Designing a minibinder against a DUF3293 protein

A surface that mixes greasy and polar side chains asks two things of a binder. Its leucines and phenylalanines offer nonpolar area to cover, while the glutamines and charged residues around them need either hydrogen-bonding partners or continued access to water. The site on this DUF3293 domain-containing protein from Planctobacterium marinum is such a surface, spread over strands, loops and a stretch of helix.

The target sequence is: MKKNAEAQVFRLWKAYQDIKIHTASAKSLISATGFIISACNPRSQLCEQSFNRRKTQKLQRYLESNHIEFKLLLVGDVTFSWSEPSFLIFATESQARNLARIYQQNAVYQLKQGELWLVPVLLGQVTPTSMGPVSTFISGNS

The starting binder, a helical miniprotein of 72 residues, is: MKPYISKKENKEEMKELLRITVKKLKKLPKGSEEYKITKKAIKGIIDYLKSLANTPKEKEELKKFLKKIFKE

Backbone model:
């Protein structure tokens, strides 16, 4: 049981690293510092579009109401079998982790001057992992 | 110093992403794997834009924009 659950965690961790980031403005990411968060699919469980839309709207209203600057990103897998509306927020780690916990997110992405990191929030048994320059994850479709 | 990105600028950037992606789709061979992936991306971008439209006015503006984009 424990070994099977641990294997599932590592499989999820690897899957979170196999992504593409879609944006019209790649320049704003390549040297950015901040966090990429989503309100979609709590605990990586696929939810209906209407549920994810409502959660995304709620997160957007929160960011606007609290004057947290953000940029809209679309994150998905390489074949786009899934995608999630996401926000690059210019906020502290504490703020980003608190939001991720509220929206029951297993992990967040962190940008450190354009270096992309995967950072666990609800997901245990993993540690922050460097993914390399964010530029390699931005869709080449400009 | 953090860059300021207004709500209007964020929405316009997502609309621009849609324009670029639709333009790419039109250049791809129908039936190709890249064409299929690009169609899925377009659907994802549209859904994101819909999640950003909260008022009846915003929803109507989005509807008009989408008509324009797919009018060719």
């Amino acid at each position: 049981m424990k070994k099977n659950a641990e294997a599932q965690v590592f499989r999820l961790w690897k899957a979170y690293q196999d992504i593409k980031i879609h944006t019209a403005s790649a320049k704003s990411l390549i040297s950015a510092t901040g966090f990429i968060i989503s309100a979609c699919n709590p605990r990586s469980q696929l939810c209906e579009q209407s549920f994810n839309r409502r959660k995304t709207q709620k997160l957007q209203r929160y960011l606007e109401s609290n004057h947290i600057e953000f940029k809209l990103l679309l994150v998905g897998d390489v074949t786009f079998s899934w995608s999630e509306p996401s926000f690059l927020i210019f906020a502290t780690e504490s703020q980003a982790r608190n939001l991720a916990r509220i929206y029951q997110q297993n992990a967040v992405y962190q940008l450190k001057q354009g270096e992309l990191w995967l950072v666990p929030v609800l997901l245990g048994q993993v540690t922050p992992t460097s993914m390399g320059p964010v530029s390699t994850f931005i869709s080449g479709n400009s | 110093m953090k860059p300021y990105i207004s709500k209007k600028e964020n929405k316009e950037e997502m609309k621009e992403l849609l324009r670029i992606t639709v333009k790419k789709l039109k250049k791809l061979p129908k039936g190709s794997e890249e064409y299929k992936i690009t169609k899925k991306a377009i659907k994802g971008i549209i859904d994101y834009l819909k999640s950003l439209a909260n008022t009846p006015k915003e929803k109507e503006e989005l509807k008009k924009f989408l008509k324009k984009i797919f009018k060719e």

All structures and outcomes here are computed predictions, and none has been tested in the lab. Each new design makes a mutation in the working design, meaning the best one so far, and is compared with it.

The first design changes D to Y at position 47, in the binder's second helix. The aspartate hydrogen-bonds to target Q49 and forms a salt bridge with target R53. Predicted binding is weaker. The tyrosine rests against target Q49 and P85 and hydrogen-bonds to the backbone of Q49 and R53, but the salt bridge goes, as does a contact between binder E16 and target A24. In this setting the new contacts apparently do not repay those losses, and D47 stays.

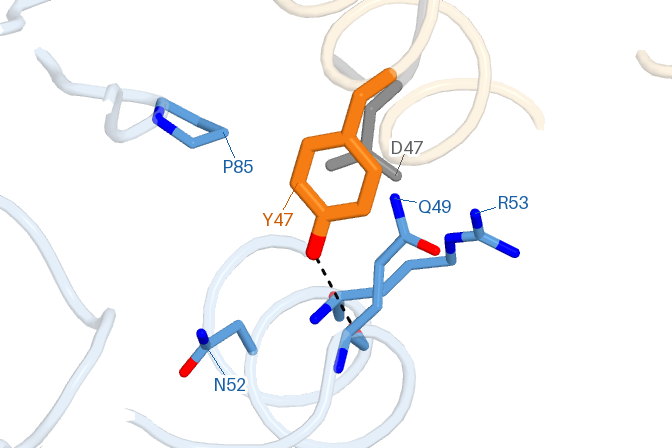
D to Y at position 47, with the old side chain in gray, the new one in orange and target Q49, N52, R53 and P85 in blue. Throughout, dashed lines are the polar contacts of just the one model drawn; the text counts only contacts that most of the models share.

In the binder's first helix, L17 lies against target H22 and T23. Changing L to D at position 17 is predicted to diminish binding sharply. No reliable bound arrangement emerges, and the mutation is dropped. A likely reason is that aspartate removes nonpolar surface and puts a charge where water has limited access.

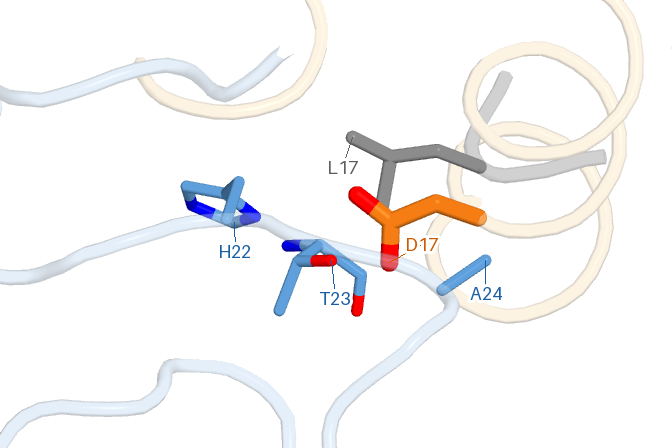
L to D at position 17, beside target H22, T23 and A24.

Next comes E to V at position 34, where the second-helix glutamate makes no lasting contact with the target. The result is a large predicted loss, with the binder's placement left uncertain, so E34 stays. Contacts do not explain this, though valine's poorer fit in helices may unsettle the binder itself.

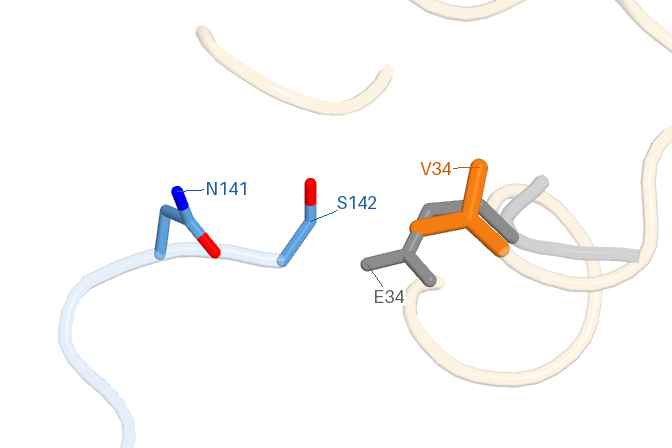
E to V at position 34, with target N141 and S142.

Binder K50, also in the second helix, leans on target R53. With K to Y at position 50, predicted binding is about the same. The ring takes over the contact with R53, suggesting that either side chain can supply it, while binder N54 loses its hydrogen bond to target Q57. The working design keeps lysine.

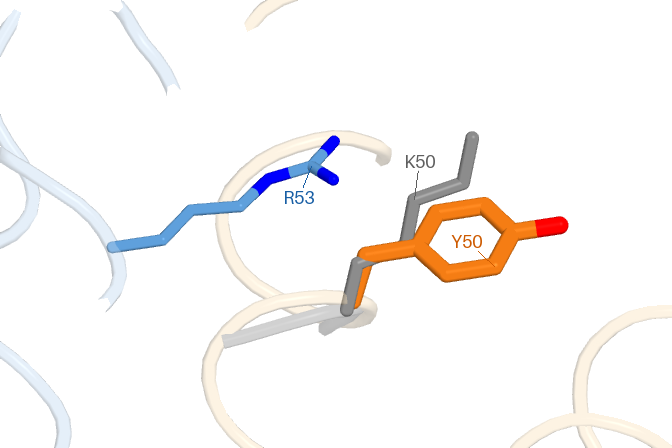
K to Y at position 50, next to target R53.

In the binder's opening loop, I to K at position 5 replaces a side chain that sits against target K71. Predicted binding hardly moves, and the mutation is not kept. The lysine only grazes target E69 and K71, so close packing here seems to count for little.

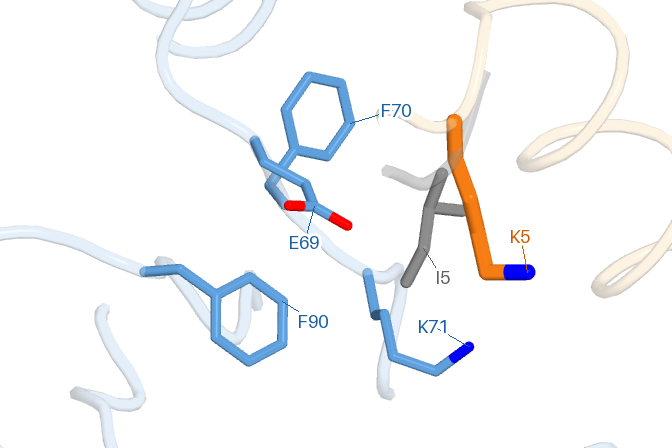
I to K at position 5, near target E69, F70, K71 and F90.

Back in the second helix, binder K40 rests on F80 in a target loop. The design with K to Y at position 40 is predicted to bind far more weakly and is set aside. It yields no trustworthy complex to inspect, but a rigid ring may not fit where the flexible lysine does.

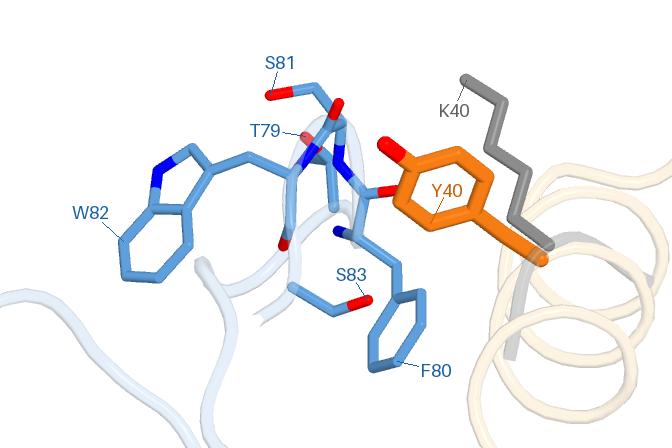
K to Y at position 40, overlaid on the earlier design's pose, with target T79, F80, S81, W82 and S83.

Another design changes K to E at position 40, replacing the same lysine on target F80. This is also a large predicted loss with no well-defined binding mode, and K40 stays. Since both an aromatic and an acidic replacement fare badly, the position may need lysine's combination of a long, slim chain and a positive tip.

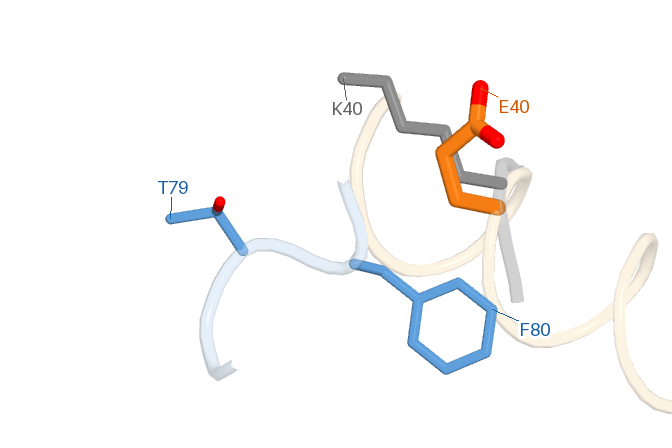
K to E at position 40, overlaid on the earlier design's pose, with target T79 and F80.

Binder I20, in the first helix, only brushes target N141. Changing I to F at position 20 makes predicted binding much weaker, and the binder can no longer be placed with confidence. So faint a contact hardly accounts for that; perhaps the larger ring disturbs packing between the binder's helices. Isoleucine remains.

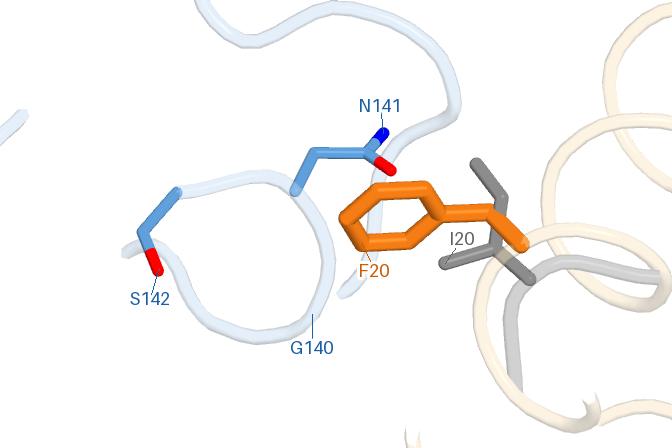
I to F at position 20, near target G140, N141 and S142.

In the second helix, binder S51 touches target R53 and T56, and its backbone hydrogen-bonds to target Q57. Changing S to T at position 51 is predicted to boost binding. Threonine holds those contacts and also packs against Q57. Its extra methyl group probably fills space along the target helix without giving up a hydroxyl suited to these polar neighbors. This becomes the working design.

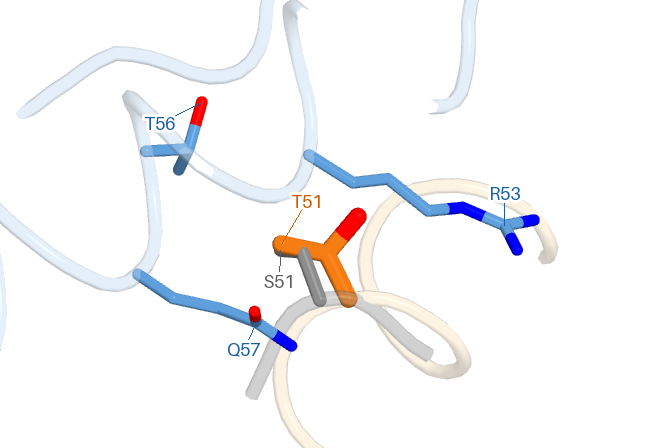
S to T at position 51, with target R53, T56 and Q57.

Next door, L to A at position 52 shortens a binder side chain that meets target L72. Predicted binding falls steeply. The alanine loses L72 and only skims target Q60, and the binder shifts on the target. The contact between the two leucines likely helps hold the binder in place, and L52 is retained.

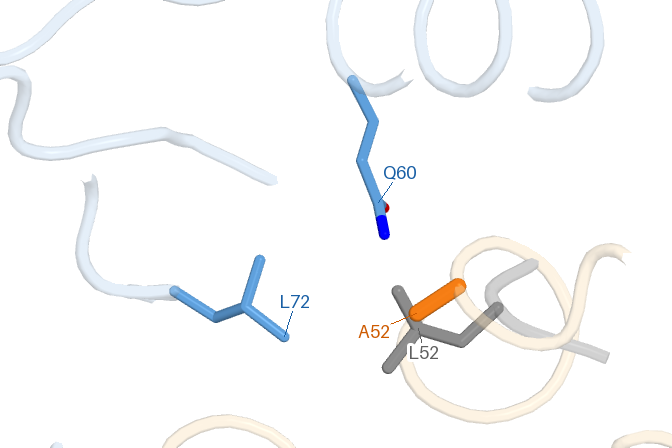
L to A at position 52, with target Q60 and L72.

Binder A41 sits in the second helix against target F80. With A to V at position 41, the design is predicted to bind far more tightly. Valine keeps F80 and also reaches target H22, although binder Y48 loses its contact with target L73. The two added methyl groups plausibly fill a gap by the H22 and F80 rings. V41 joins T51 in the working design.

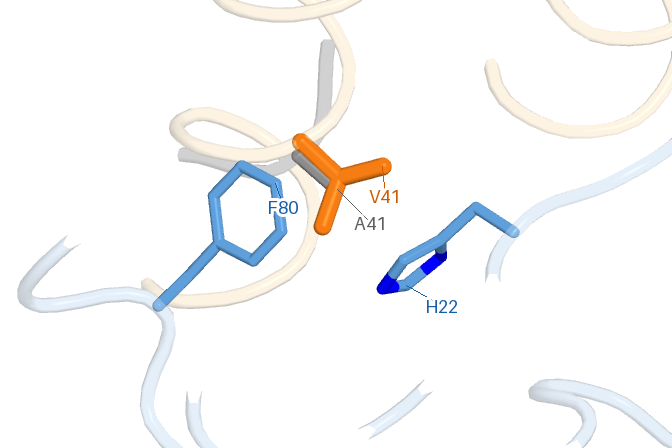
A to V at position 41, with target H22 and F80.

On this new background, D to Y at position 47 comes up again, with the aspartate still bonded to target Q49 and R53. This time predicted binding is essentially unchanged. The tyrosine makes the same backbone hydrogen bonds as before and now lies against target R53 as well as Q49 and P85, while binder Y48 regains target L73. The extra packing may offset the missing salt bridge, a reminder that a mutation's effect can depend on its surroundings. D47 stays.

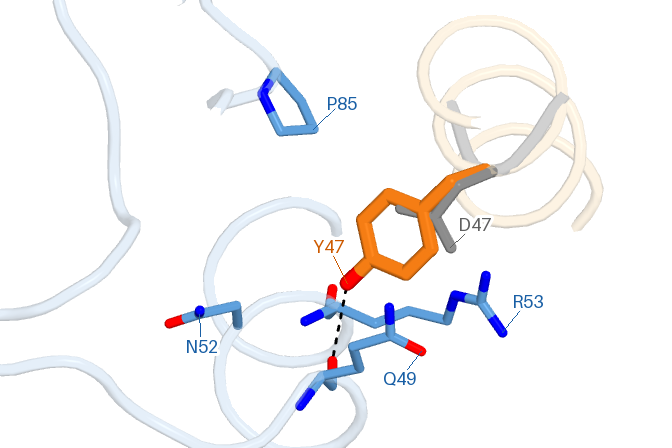
D to Y at position 47, with target Q49, N52, R53 and P85.

In the first helix, binder E13 hydrogen-bonds to target S25 and pairs its charge with target K71. Changing E to H at position 13 brings neither a predicted gain nor a loss, and is not adopted. Histidine keeps the bond to S25 without the salt bridge, which suggests that this charge pair adds little.

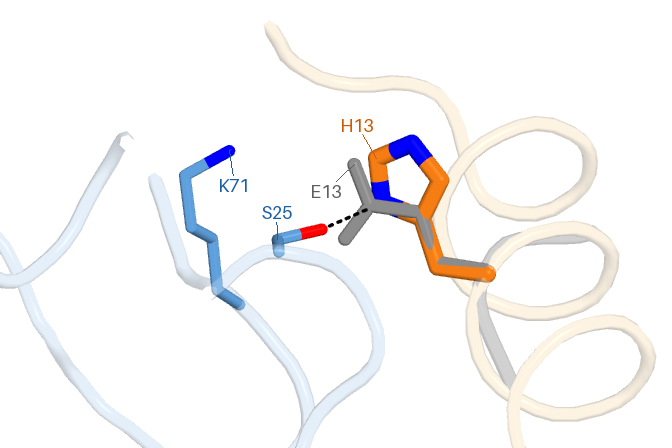
E to H at position 13, with target S25 and K71.

K to E at position 57 reverses a charge in the binder's third helix, at a residue with no persistent target contact. Predicted binding stays level. The glutamate is equally unengaged, and new contacts from binder M1 to target F90 and A91 bring no evident benefit. The lysine is kept.

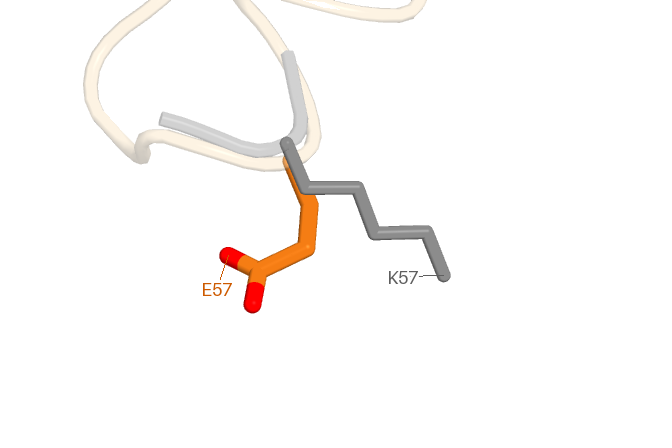
K to E at position 57, with no target residue near enough to draw.

Binder Y4, in the opening loop, makes only glancing contact with target E69 in the working design. After Y to L at position 4, predicted binding is much the same. Leucine touches E69 just as lightly, so neither residue seems to contribute much, and Y4 remains.

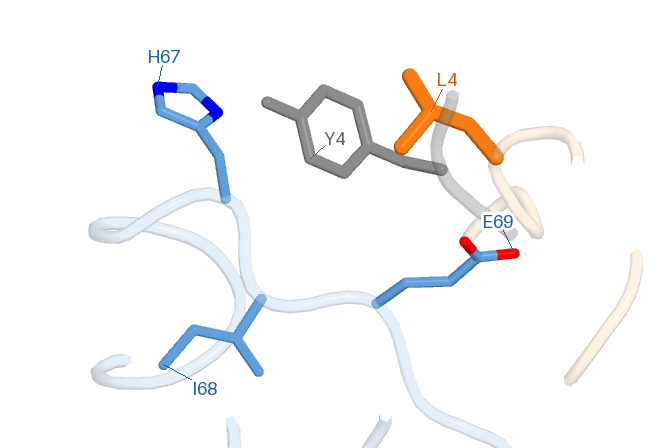
Y to L at position 4, near target H67, I68 and E69.

K to R at position 7 alters a first-helix residue that now just reaches target Q60 and E64. The design is predicted to bind about as well as before. Arginine forms a salt bridge with E64, but competition from water may leave such a pair worth little. The mutation is not carried forward.

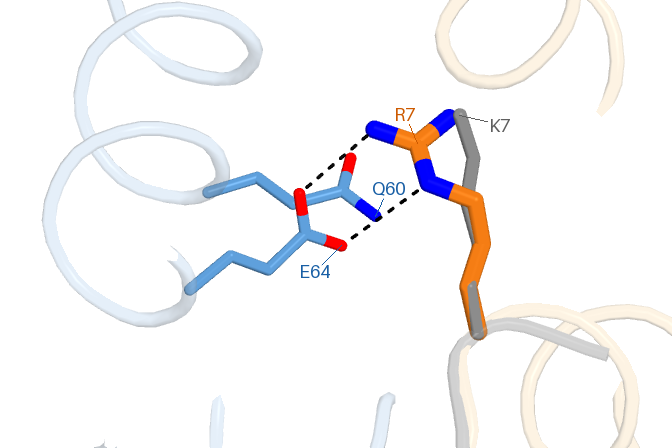
K to R at position 7, with target Q60 and E64.

Binder I45, in the second helix, lightly touches target L74. Trimming I to V at position 45 leaves predicted binding about where it was. Valine also grazes L74, so the missing carbon probably does little there. Elsewhere, binder K7 gains a salt bridge with target E64 and binder I5 loses contact with target E69. I45 stays.

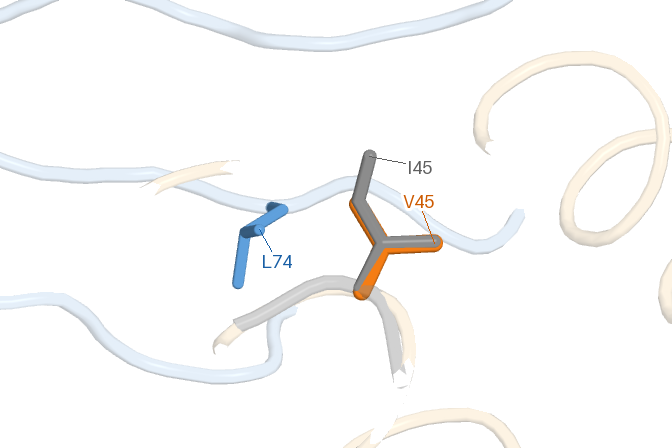
I to V at position 45, beside target L74.

In the working design, binder I5 nestles against target E69, K71 and F90. Changing I to L at position 5 makes no clear difference to predicted binding. That packing gives way to a hydrogen bond between the backbones of L5 and target F70, and binder Y4 settles onto F90. The loop seems to have several comparable ways to lie, and I5 is kept.

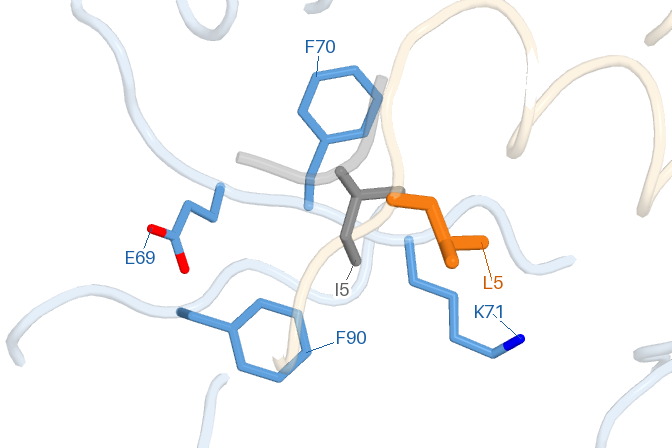
I to L at position 5, with target E69, F70, K71 and F90.

The best design overall carries S to T at position 51 and A to V at position 41. It has a confidently modelled interface and is predicted to bind far more tightly than the starting binder.

Its sequence is: MKPYISKKENKEEMKELLRITVKKLKKLPKGSEEYKITKKVIKGIIDYLKTLANTPKEKEELKKFLKKIFKE

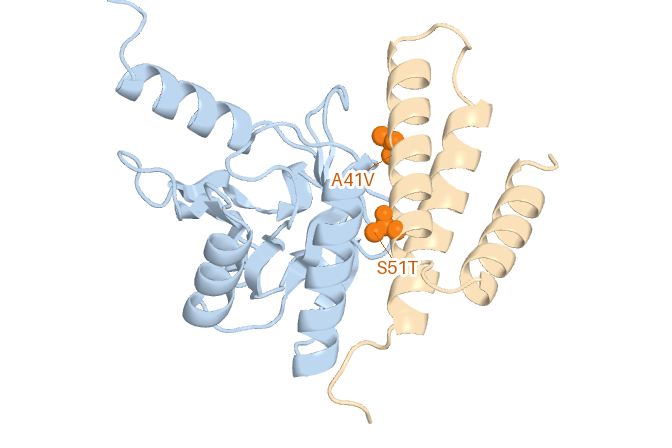
The whole final complex, with the target in pale blue, the binder in pale orange and the mutated side chains, V41 and T51, as orange spheres.

The predictions favor a binder whose second helix fits the target closely, with modest increases in size at small residues already in contact. That means valine at position 41 against target H22 and F80, and threonine at position 51 against target R53, T56 and Q57, where the final model also shows it hydrogen-bonding to R53. They favor keeping leucine at 17 for target H22 and T23, leucine at 52 for target L72, and lysine at 40 for target F80. Aspartate at 47 does at least as well as tyrosine. Binder Y48 spans target L72, L74 and P85 and looks central, though no mutation tests it.

The changes to avoid, by these predictions, are an acidic residue at binder position 17, a much shorter side chain at 52, and tyrosine or glutamate at 40. Phenylalanine at 20 and valine at 34 are also costly, even though the original residues have little or no contact with the target. The substitutions tried at positions 4, 5, 7, 13, 45, 50 and 57 are tolerated without helping, including those that add or remove a salt bridge. On this surface, the predicted gains come from snugger packing at positions 41 and 51.